The target is a bacterial riboflavin kinase.

Target sequence: MNKINKIITGTVLLGQNKGTLTGARTANLDTILAKDLNKGLYSCKVILDKNEYAGLLFFGHNSLSDKDCLEVHILNFDKDIYGKQINIVINKFLRPEIKFDNIDDLKKQIKKDLSLI

Starting nanobody, with residues numbered straight through each chain: QVQLVESGGGLVQAGGSLRLSCAASGFTVSKYDMHWYRQAPGKEREWVAAIRGADGATHYADSVKGRFTISRDNAKNTVYLQMNSLKPEDTAVYYCNVLLHEYMGLYINYWGQGTQVTVSS

Folding the sequences together gives this model.
């Protein structure tokens, strides 16, 4: 079990897109904030405007674009927060990135991810 | 909704040419890497060609290099595979493919229905 006691603070960046299948909104952050993290999905707590939310944090590398990405999904939250500062308390590593050929298996994985927080 | 629809397959004599089309909807083809794959009966699906979304760079499997050309028409949101100097070994169902990111490091391959290419000797 990879327990992580790390706090990152960052400003939400422009360029967020919803997934074509899920419609889930995620917030992008500067990848320098994750320089000491292993790539993958983490459970986290997100602090925004004095409120706390459960969340998921993903740090990855897109080998086709040769660019890293850092994104957070704030649960029970669907507001545009471009330009706002958030604090992320990283809990534990959950999984690496995964490729699917089947939409139903992808949906099952999303449900599994959300059940861990 | 993401959809890929291939067309342009058919029967052709060895040495001939065909042009396949992949009409895409639900995403912009120029923003993503687009691929052609093929599958002969009883064989595993094999990669044929790719066009990179970022810069349009093209890549080919050794078995088709110099004979096949992948291209795109962004106004029509369509990817093409020009197949020249066709051989009986090129006989397969040809599939268009895109890998999209859907959620937090979860990716999904979308495939078209495929188009049959048959090369007679």
């Amino acid at each position: 079990m990879n327990k992580i006691n790390k706090i990152i603070t960052g400003t939400v960046l422009l360029g967020q897109n919803k997934g074509t299948l899920t419609g889930a909104r995620t917030a992008n952050l500067d990848t320098i904030l994750a320089k000491d993290l292993n790539k993958g999905l983490y459970s986290c707590k997100v602090i925004l405007d004095k409120n706390e939310y459960a969340g998921l944090l993903f740090f990855g590398h897109n080998s086709l674009s040769d660019k890293d990405c850092l994104e957070v999904h704030i649960l029970n939250f669907d507001k545009d927060i471009y330009g706002k500062q958030i604090n992320i308390v990283i809990n534990k590593f959950l999984r690496p990135e995964i490729k699917f050929d089947n939409i139903d298996d992808l949906k099952k994985q999303i449900k599994k991810d959300l059940s861990l927080i | 909704q993401v959809q890929l629809v291939e067309s342009g397959g058919g029967l052709v004599q060895a040495g001939g040419s065909l042009r396949l089309s992949c009409a895409a909807s639900g995403f912009t083809v120029s923003k993503y890497d687009m691929h052609w794959y093929r599958q002969a009966p009883g064989k595993e699906r094999e990669w044929v060609a790719a066009i990179r979304g970022a810069d349009g760079a093209t890549h080919y499997a050794d078995s088709v290099k110099g004979r096949f050309t992948i291209s795109r028409d962004n106004a029509k949101n369509t990817v093409y595979l020009q197949m020249n100097s066709l051989k009986p070994e090129d006989t397969a169902v040809y599939y268009c493919n895109v890998l999209l990111h859907e959620y937090m490091g979860l990716y999904i391959n979308y495939w078209g229905q495929g188009t049959q290419v048959t090369v007679s000797s």

Every structure and every verdict on binding below is a prediction from a computed model of the interface, not a laboratory measurement.

The first round makes four changes to the nanobody: Y32N in CDR1 and E102Y/Y103W/Y107W in CDR3. Y32 has no lasting contact with the target. The side chain of E102 hydrogen-bonds to T20 and to the backbone of T20 and L21. Y103 touches the target's A24, L56, H73 and I110, with a hydrogen bond to H73, and Y107 lies against E97 and K99. Consequence of Y32N/E102Y/Y103W/Y107W: predicted binding is strengthened, and all four are carried forward. Y102 now sits against L21, T22, I103, L106 and I110 of the target. W103 reaches D113 and L114, and W107 adds a hydrogen bond to E97. Larger aromatic surface probably suits this largely nonpolar region, though the gain belongs to the set, not to any one substitution.

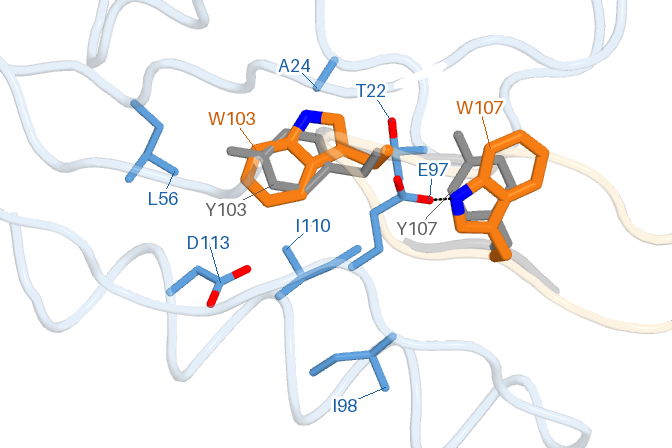
Close-up of Y103W/Y107W, with the old side chains in gray, the new ones in orange and target residues T22, A24, L56, E97, I98, I110 and D113 in blue. Here and below, any dashes link polar atoms that lie close in one sampled model; only those that persist from model to model count as bonds in the text.

The next round combines L99A/W103F/M104L/I108Q, all in CDR3. L99 rests on the target's K99, and W103 covers L56, H73, I110, D113 and L114. M104 is surrounded by T26, L41, L56, L57, F58, E71, V72 and H73, while I108 meets N102, I103 and L106. Flagging L99A/W103F/M104L/I108Q: probably far looser than the parent sequence, which stays as it was. A99 touches nothing lasting, F103 no longer reaches D113 or L114, and L104 loses L57 and V72. Q108 gains hydrogen bonds to the target's backbone, yet the total is much poorer. The likeliest reason is lost nonpolar contact, but the four changes can't be separated here.

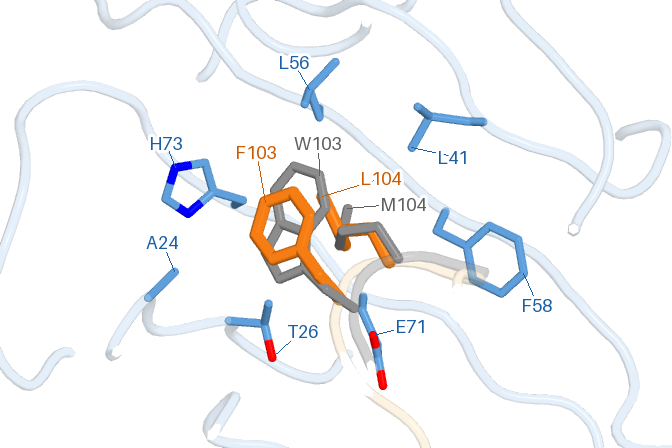
Close-up of W103F/M104L beside target residues A24, T26, L41, L56, F58, E71 and H73.

K31N is a single substitution in CDR1. In the parent sequence, K31 only grazes the target's L64. Computationally, the binder carrying K31N is expected to bind comparably to the parent sequence, so K31 is kept. N31 grazes L64 just as lightly. A side chain with so little contact probably has little to lose, even when its charge goes.

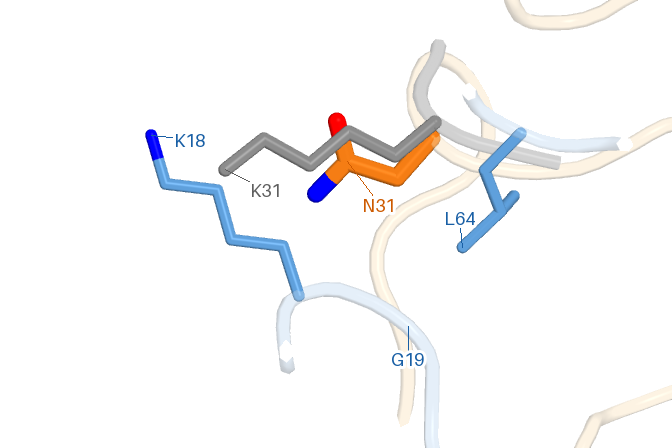
Close-up of K31N, with target residues K18, G19 and L64.

K31D tests the same position, this time reversing the charge of a lysine that has only that glancing contact with L64. K31D probably makes no real difference to binding, and the parent sequence is again unchanged. D31 now sits against the target's K18. Opposite charges should be compatible there, but any benefit is apparently too small to shift the prediction.

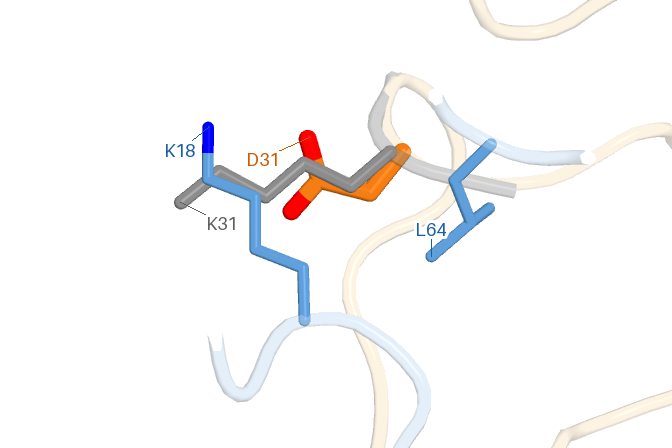
Close-up of K31D, with target residues K18 and L64.

D33N/G53A pairs a CDR1 change with a CDR2 change. D33 brushes the target's S63 and L64, and G53 has no lasting contact. Put simply, D33N/G53A is predicted to make this binder stick to the target more tightly, and both substitutions join the parent sequence. The N33 side chain now hydrogen-bonds to the backbone of S63, while A53 grazes L64. Elsewhere, the binder's R52 forms a salt bridge with the target's D66. One plausible reason is that asparagine can still hydrogen-bond here without carrying aspartate's negative charge, although G53A may contribute too.

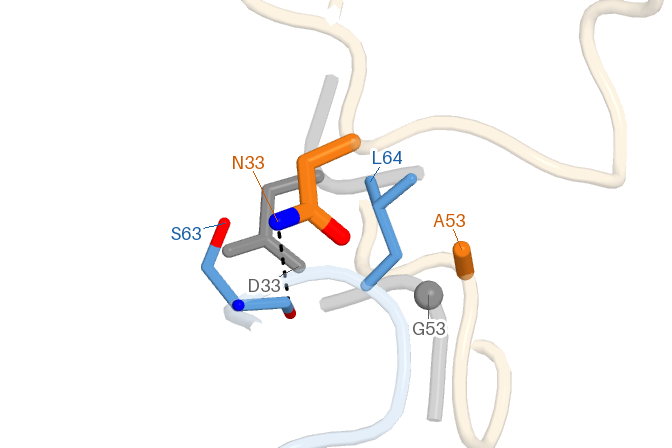
Close-up of D33N/G53A, with target residues S63 and L64.

N33L/L106R changes that new asparagine along with a leucine in CDR3. N33 holds the backbone of S63, and the binder's L106 lies among the target's R95, I98, L106, Q109 and I110. Consequence of N33L/L106R: predicted binding is greatly weakened, and neither change is kept. The model no longer places the binder dependably, so there are no new contacts to interpret. Arginine probably fits poorly because it brings a positive charge to a largely nonpolar patch that already includes the target's R95, but N33L could share the blame.

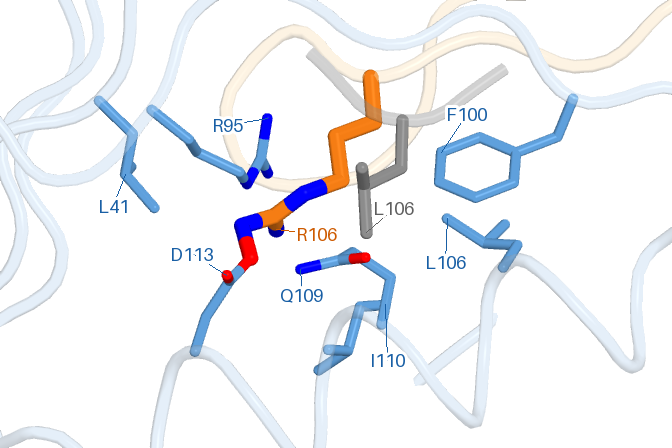
Close-up of L106R, with target residues L41, R95, F100, L106, Q109, I110 and D113.

Y102P/M104P puts two prolines into CDR3. Y102 covers the target's L21, I103, L106 and I110. M104 touches T26, L41, L56, L57, F58, E71, V72 and H73, and its backbone hydrogen-bonds to R95. Flagging Y102P/M104P: probably far looser than the parent sequence, which carries on unaltered. P102 keeps L21 and L106 and gains a backbone hydrogen bond to T22. P104 keeps its backbone bond to R95, but its side chain meets only H73. The salt bridge between the binder's R52 and D66 also disappears. Proline's compact ring probably can't replace methionine's long side chain, though the pair was tested together.

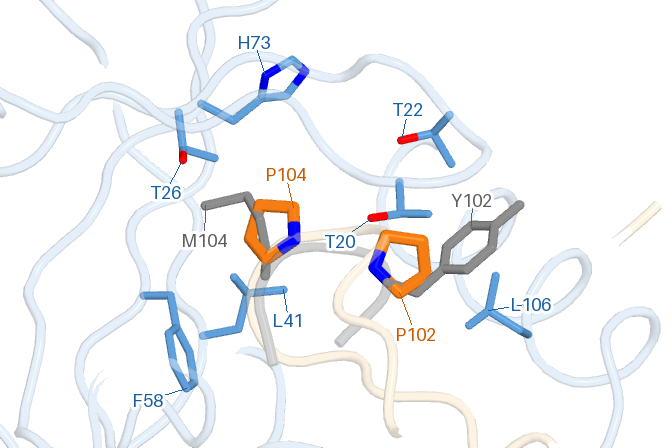
Close-up of Y102P/M104P, with target residues T20, T22, T26, L41, F58, H73 and L106.

A54V/Y102L spans CDR2 and CDR3. A54 pairs backbone to backbone with the target's L64 and touches S65, while Y102 covers L21, I103, L106 and I110. Computationally, the binder carrying A54V/Y102L is predicted to bind comparably to the parent sequence, which is retained. V54 keeps both of A54's contacts. L102 holds on to L21 and L106 but gives up I103 and I110. Leucine probably serves because it remains a sizeable nonpolar side chain, though small opposing effects from the two changes can't be excluded.

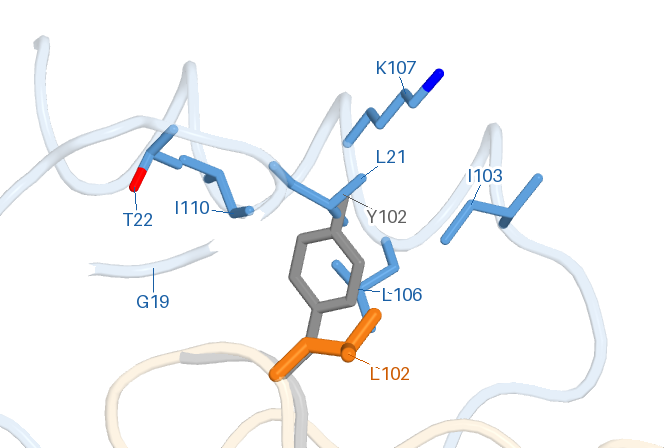
Close-up of Y102L, with target residues G19, L21, T22, I103, L106, K107 and I110.

L100Y/Y102T/L106S/N109L alters four CDR3 positions. L100 has no lasting contact, while Y102 and L106 make the nonpolar contacts already described. N109 pairs with the backbone of the target's F100 and hydrogen-bonds to D101. L100Y/Y102T/L106S/N109L probably impairs binding severely, and the parent sequence stands. No trustworthy placement emerges, so the fate of each contact is unknown. Small, polar threonine and serine are probably poor substitutes for tyrosine and leucine in this region, but the round doesn't isolate them.

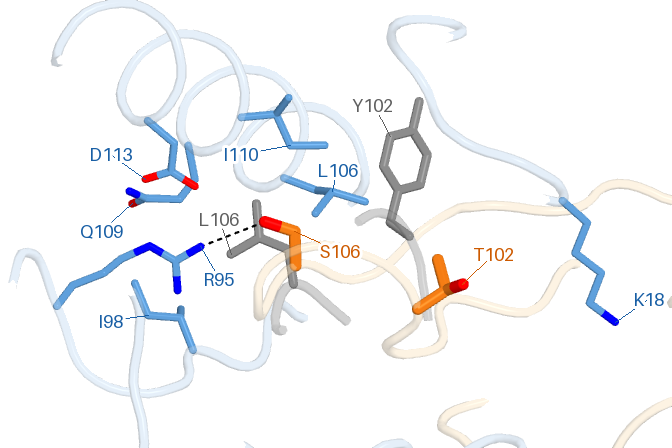
Close-up of Y102T/L106S, with target residues K18, R95, I98, L106, Q109, I110 and D113.

H101P/Y102E/W103F/M104P rewrites four neighboring positions. H101 is free of lasting contact, and Y102 covers L21, I103, L106 and I110. W103 touches A24, L56, H73, I110, D113 and L114, while M104 has its broad set of target neighbors. Put simply, H101P/Y102E/W103F/M104P is predicted to make this binder stick to the target much less tightly, so none of it is kept. The E102 side chain regains hydrogen bonds to the backbone of T20 and L21, and F103 keeps every target neighbor that W103 had. P104, however, retains only T26 and H73, plus its backbone bond to R95. That lost methionine contact is a likely contributor, not a proven cause.

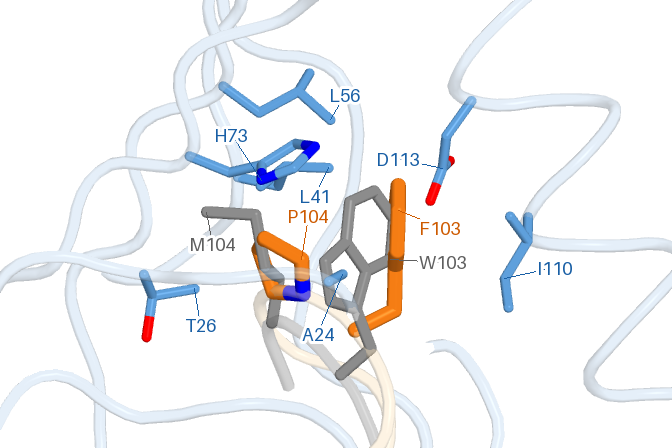
Close-up of W103F/M104P, with target residues A24, T26, L41, L56, H73, I110 and D113.

L100V/G105L changes one residue with no lasting contact and one glycine that pairs backbone to backbone with the target's I98. Consequence of L100V/G105L: predicted binding is greatly weakened, and the glycine and L100 both stay. L105 keeps the pairing with I98 and even adds contacts to F58 and E97. Meanwhile, the binder's W103 loses D113, and M104 loses L57 and V72. The added bulk at 105 probably disturbs its neighbors, although L100V was changed at the same time.

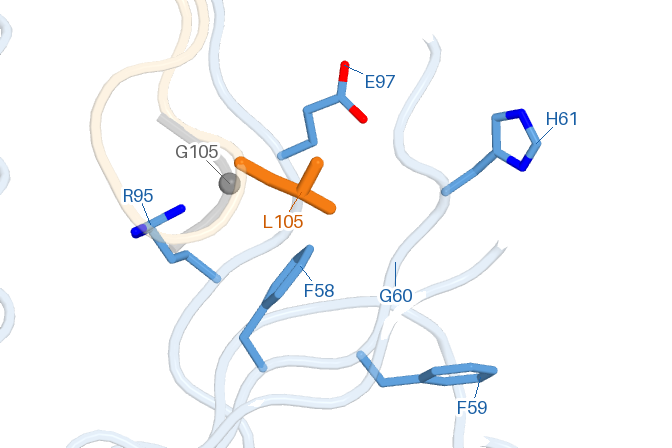
Close-up of G105L, with target residues F58, F59, G60, H61, R95 and E97.

Y102P/W103F/M104P/I108Q replaces four CDR3 residues that all touch the target. Y102, W103 and M104 have the contacts described above, and I108 lies against F100, D101, N102 and L106. Flagging Y102P/W103F/M104P/I108Q: probably far looser than the parent sequence, which is left alone. The model finds no reliable arrangement, so individual contacts can't be compared. Too much nonpolar contact is probably lost at once, with no way to divide the damage.

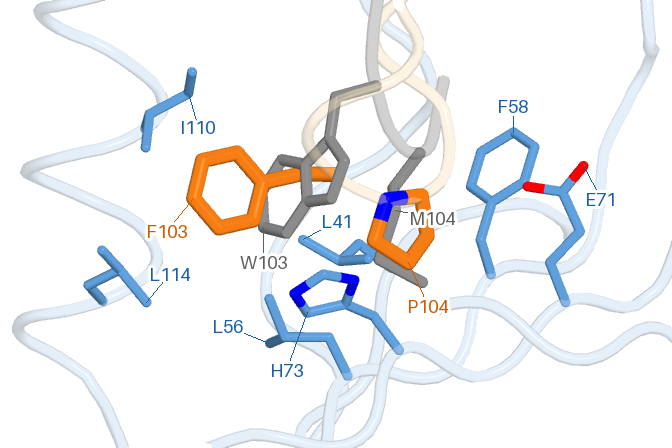
Close-up of W103F/M104P, with target residues L41, L56, F58, E71, H73, I110 and L114.

L106P is a lone substitution. The binder's L106 touches the target's R95, I98, L106, Q109 and I110. Computationally, the binder carrying L106P is expected to bind unfavorably compared with the parent sequence, and leucine remains. The modeled binder settles differently on the target, with P106 against L64 instead of its former neighbors. Proline's rigidity and smaller side chain probably make the original arrangement harder to keep.

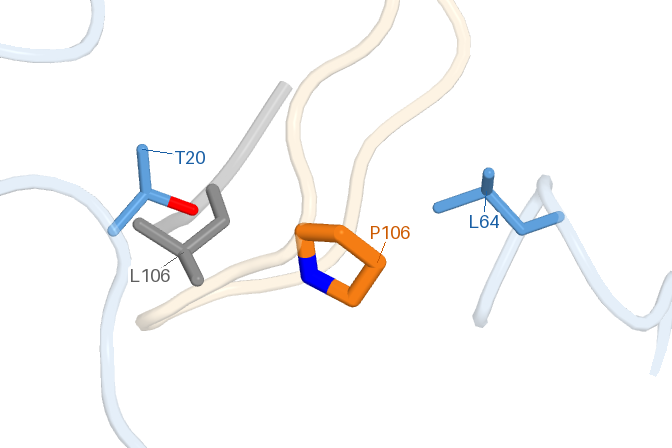
Close-up of L106P, with the old binder laid onto the new pose and target residues T20 and L64 drawn.

M104I is also tested alone. M104 has contacts with T26, L41, L56, L57, F58, E71, V72 and H73, plus the backbone hydrogen bond to R95. M104I probably impairs binding strongly, so methionine stays. Yet I104 keeps all of those contacts except L57, and the backbone bond survives. Some contacts shift elsewhere, including the loss of A54 against S65 and W103 against D113. The contact list doesn't fully explain so large a drop. Perhaps isoleucine's branched, less flexible side chain simply fits less well.

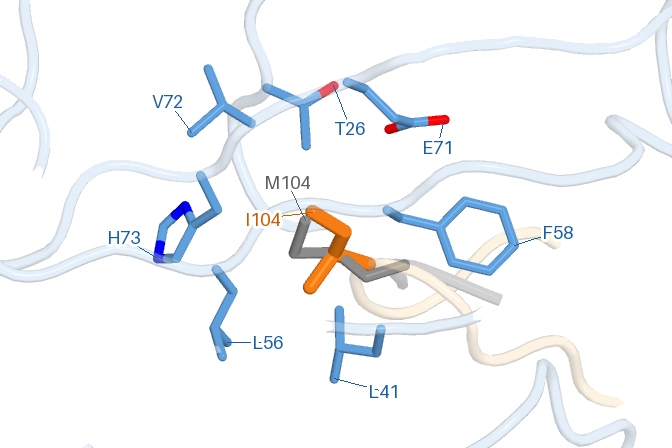
Close-up of M104I, with target residues T26, L41, L56, F58, E71, V72 and H73.

G105A/L106E/I108W/N109H changes four positions near the end of CDR3. G105 pairs with the backbone of I98, and L106 sits in its mostly nonpolar patch. I108 touches F100, D101, N102 and L106, while N109 pairs with the backbone of F100 and hydrogen-bonds to D101. Put simply, G105A/L106E/I108W/N109H is predicted to make this binder stick to the target far less tightly, and the parent sequence is unchanged. No dependable pose remains to show the new contacts. Glutamate's charge is probably unwelcome at 106, but three other changes came with it.

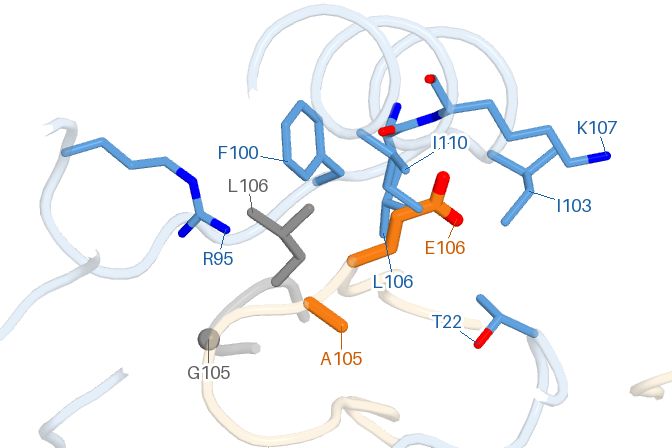
Close-up of G105A/L106E, with the variant laid onto the earlier design's pose and target residues T22, R95, F100, I103, L106, K107 and I110 drawn.

I108V trims a single side chain that lies against the target's F100, D101, N102 and L106. Consequence of I108V: predicted binding is strengthened, and valine enters the parent sequence. V108 touches F100, N102, I103 and L106, exchanging D101 for I103. The neighboring N109 loses its hydrogen bond to D101, so the contacts alone don't make the gain obvious. Valine may simply fit better by being slightly smaller while staying nonpolar.

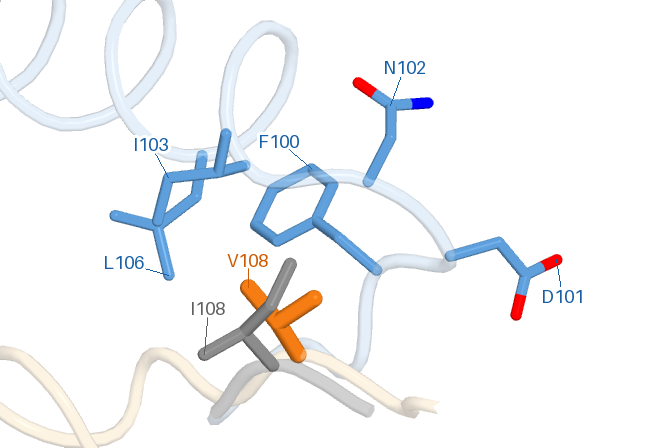
Close-up of I108V, with target residues F100, D101, N102, I103 and L106.

W103I/M104F changes two adjacent, well-connected residues. W103 now touches T22, L56, H73, I110, D113 and L114, and M104 keeps its wide set of neighbors. Flagging W103I/M104F: probably looser than the parent sequence, which is kept. I103 touches only T26 and I110. F104 retains L41, L56 and H73, along with the backbone bond to R95. Isoleucine is probably too small to replace tryptophan's broad surface, though the change at 104 may matter as much.

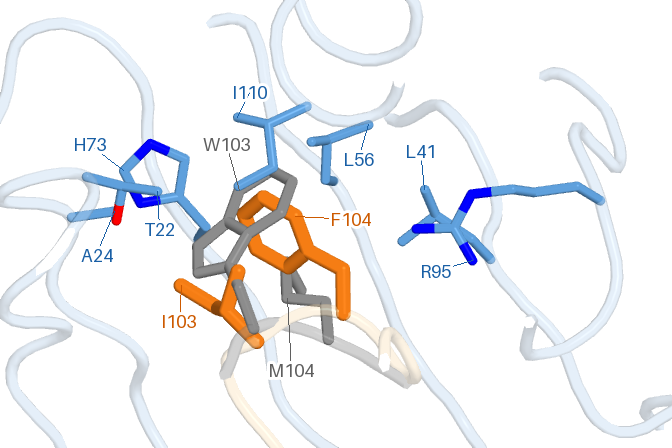
Close-up of W103I/M104F, with target residues T22, A24, L41, L56, H73, R95 and I110.

V108Q returns to position 108 on its own. V108 lies against F100, N102, I103 and L106 of the target. Computationally, the binder carrying V108Q is predicted to bind unfavorably compared with the parent sequence, so valine stays. The Q108 side chain hydrogen-bonds to the backbone of D101 and I103, but it loses L106, and W103 loses L56 and D113. The new hydrogen bonds probably don't repay the cost of placing a polar side chain where a nonpolar one fits.

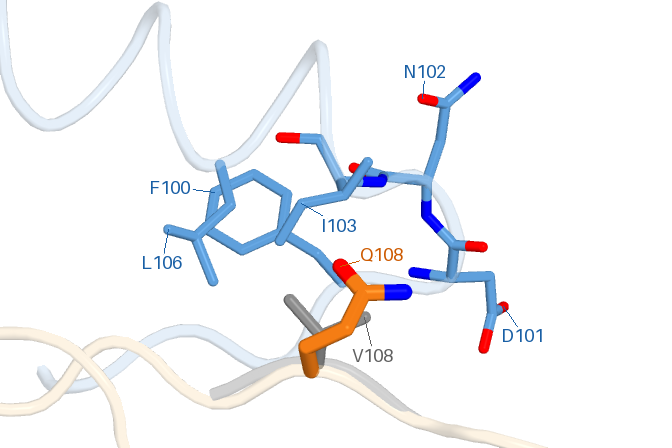
Close-up of V108Q, with target residues F100, D101, N102, I103 and L106.

R52N/Y102W/L106V/Y110L reaches across CDR2 and CDR3. R52 forms the salt bridge with D66, and Y102 covers L21, I103 and L106. The binder's L106 touches R95, I98, F100, L106, Q109 and I110, while Y110 only grazes I103. R52N/Y102W/L106V/Y110L probably impairs binding severely, and the parent sequence remains. N52 touches nothing lasting. W102 gains I110, but V106 keeps only F100 and L106, and L110 still just grazes I103. The contacts of N33 with S63 and of A54 with L64 and S65 also vanish. Uncharged asparagine can't replace arginine's salt bridge, which is probably part of the loss.

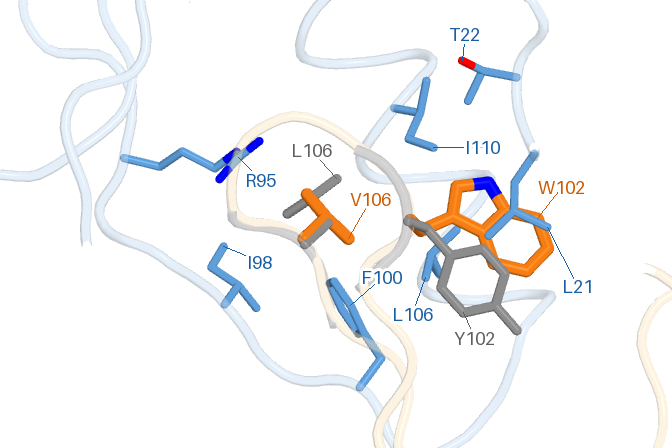
Close-up of Y102W/L106V, with target residues L21, T22, R95, I98, F100, L106 and I110.

The overall best is therefore the parent sequence that emerged from I108V, predicted to bind far better than the starting nanobody. It differs from the start by Y32N/D33N/G53A/E102Y/Y103W/Y107W/I108V.

Best design: QVQLVESGGGLVQAGGSLRLSCAASGFTVSKNNMHWYRQAPGKEREWVAAIRAADGATHYADSVKGRFTISRDNAKNTVYLQMNSLKPEDTAVYYCNVLLHYWMGLWVNYWGQGTQVTVSS

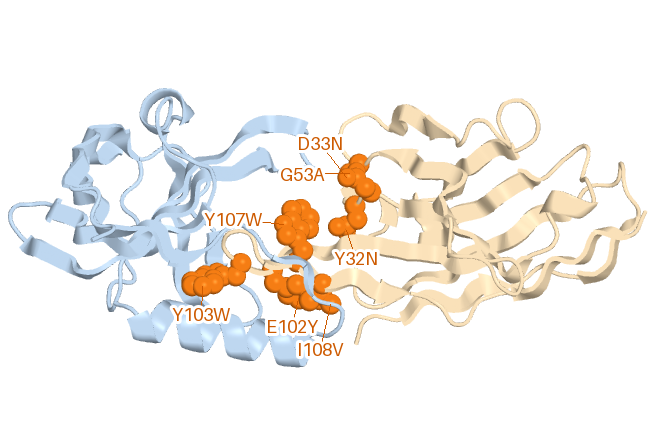
The whole final complex, with the target in pale blue, the binder in pale orange and the side chains that differ from the start shown as orange spheres.

What the predictions favor for this target is a CDR3 that supplies mostly nonpolar contact, supported by a few polar contacts from CDR1 and CDR2. Position 104 has the clearest demand: keep methionine. Isoleucine alone is much worse, and leucine, phenylalanine and proline all appear in losing combinations. At 106, keep leucine. Proline alone is worse, while arginine, glutamate, serine and valine fail only in company, so their individual costs are uncertain.

At 108, choose a compact nonpolar side chain: valine is favored over isoleucine, and glutamine over neither. At 103, a broad aromatic looks best, with tryptophan favored, although every test there came with other changes. Position 102 seems to accept tyrosine or leucine. Proline, threonine, glutamate and tryptophan there belong to losing sets that don't isolate their effects. W107 arrived in a successful group, so it is worth keeping without claiming sole credit.

Leave G105 small, since both larger replacements sat in much weaker designs, and keep N109, whose backbone pairs with F100. In the supporting loops, N33 offers a hydrogen bond to S63 and R52 a salt bridge to D66, though neither contribution has been isolated. Position 31 is forgiving: lysine, asparagine and aspartate come out about equal. Above all, be wary of putting charge, small polar groups or proline into the central CDR3 contacts, and don't assume that an added hydrogen bond will pay for lost nonpolar fit.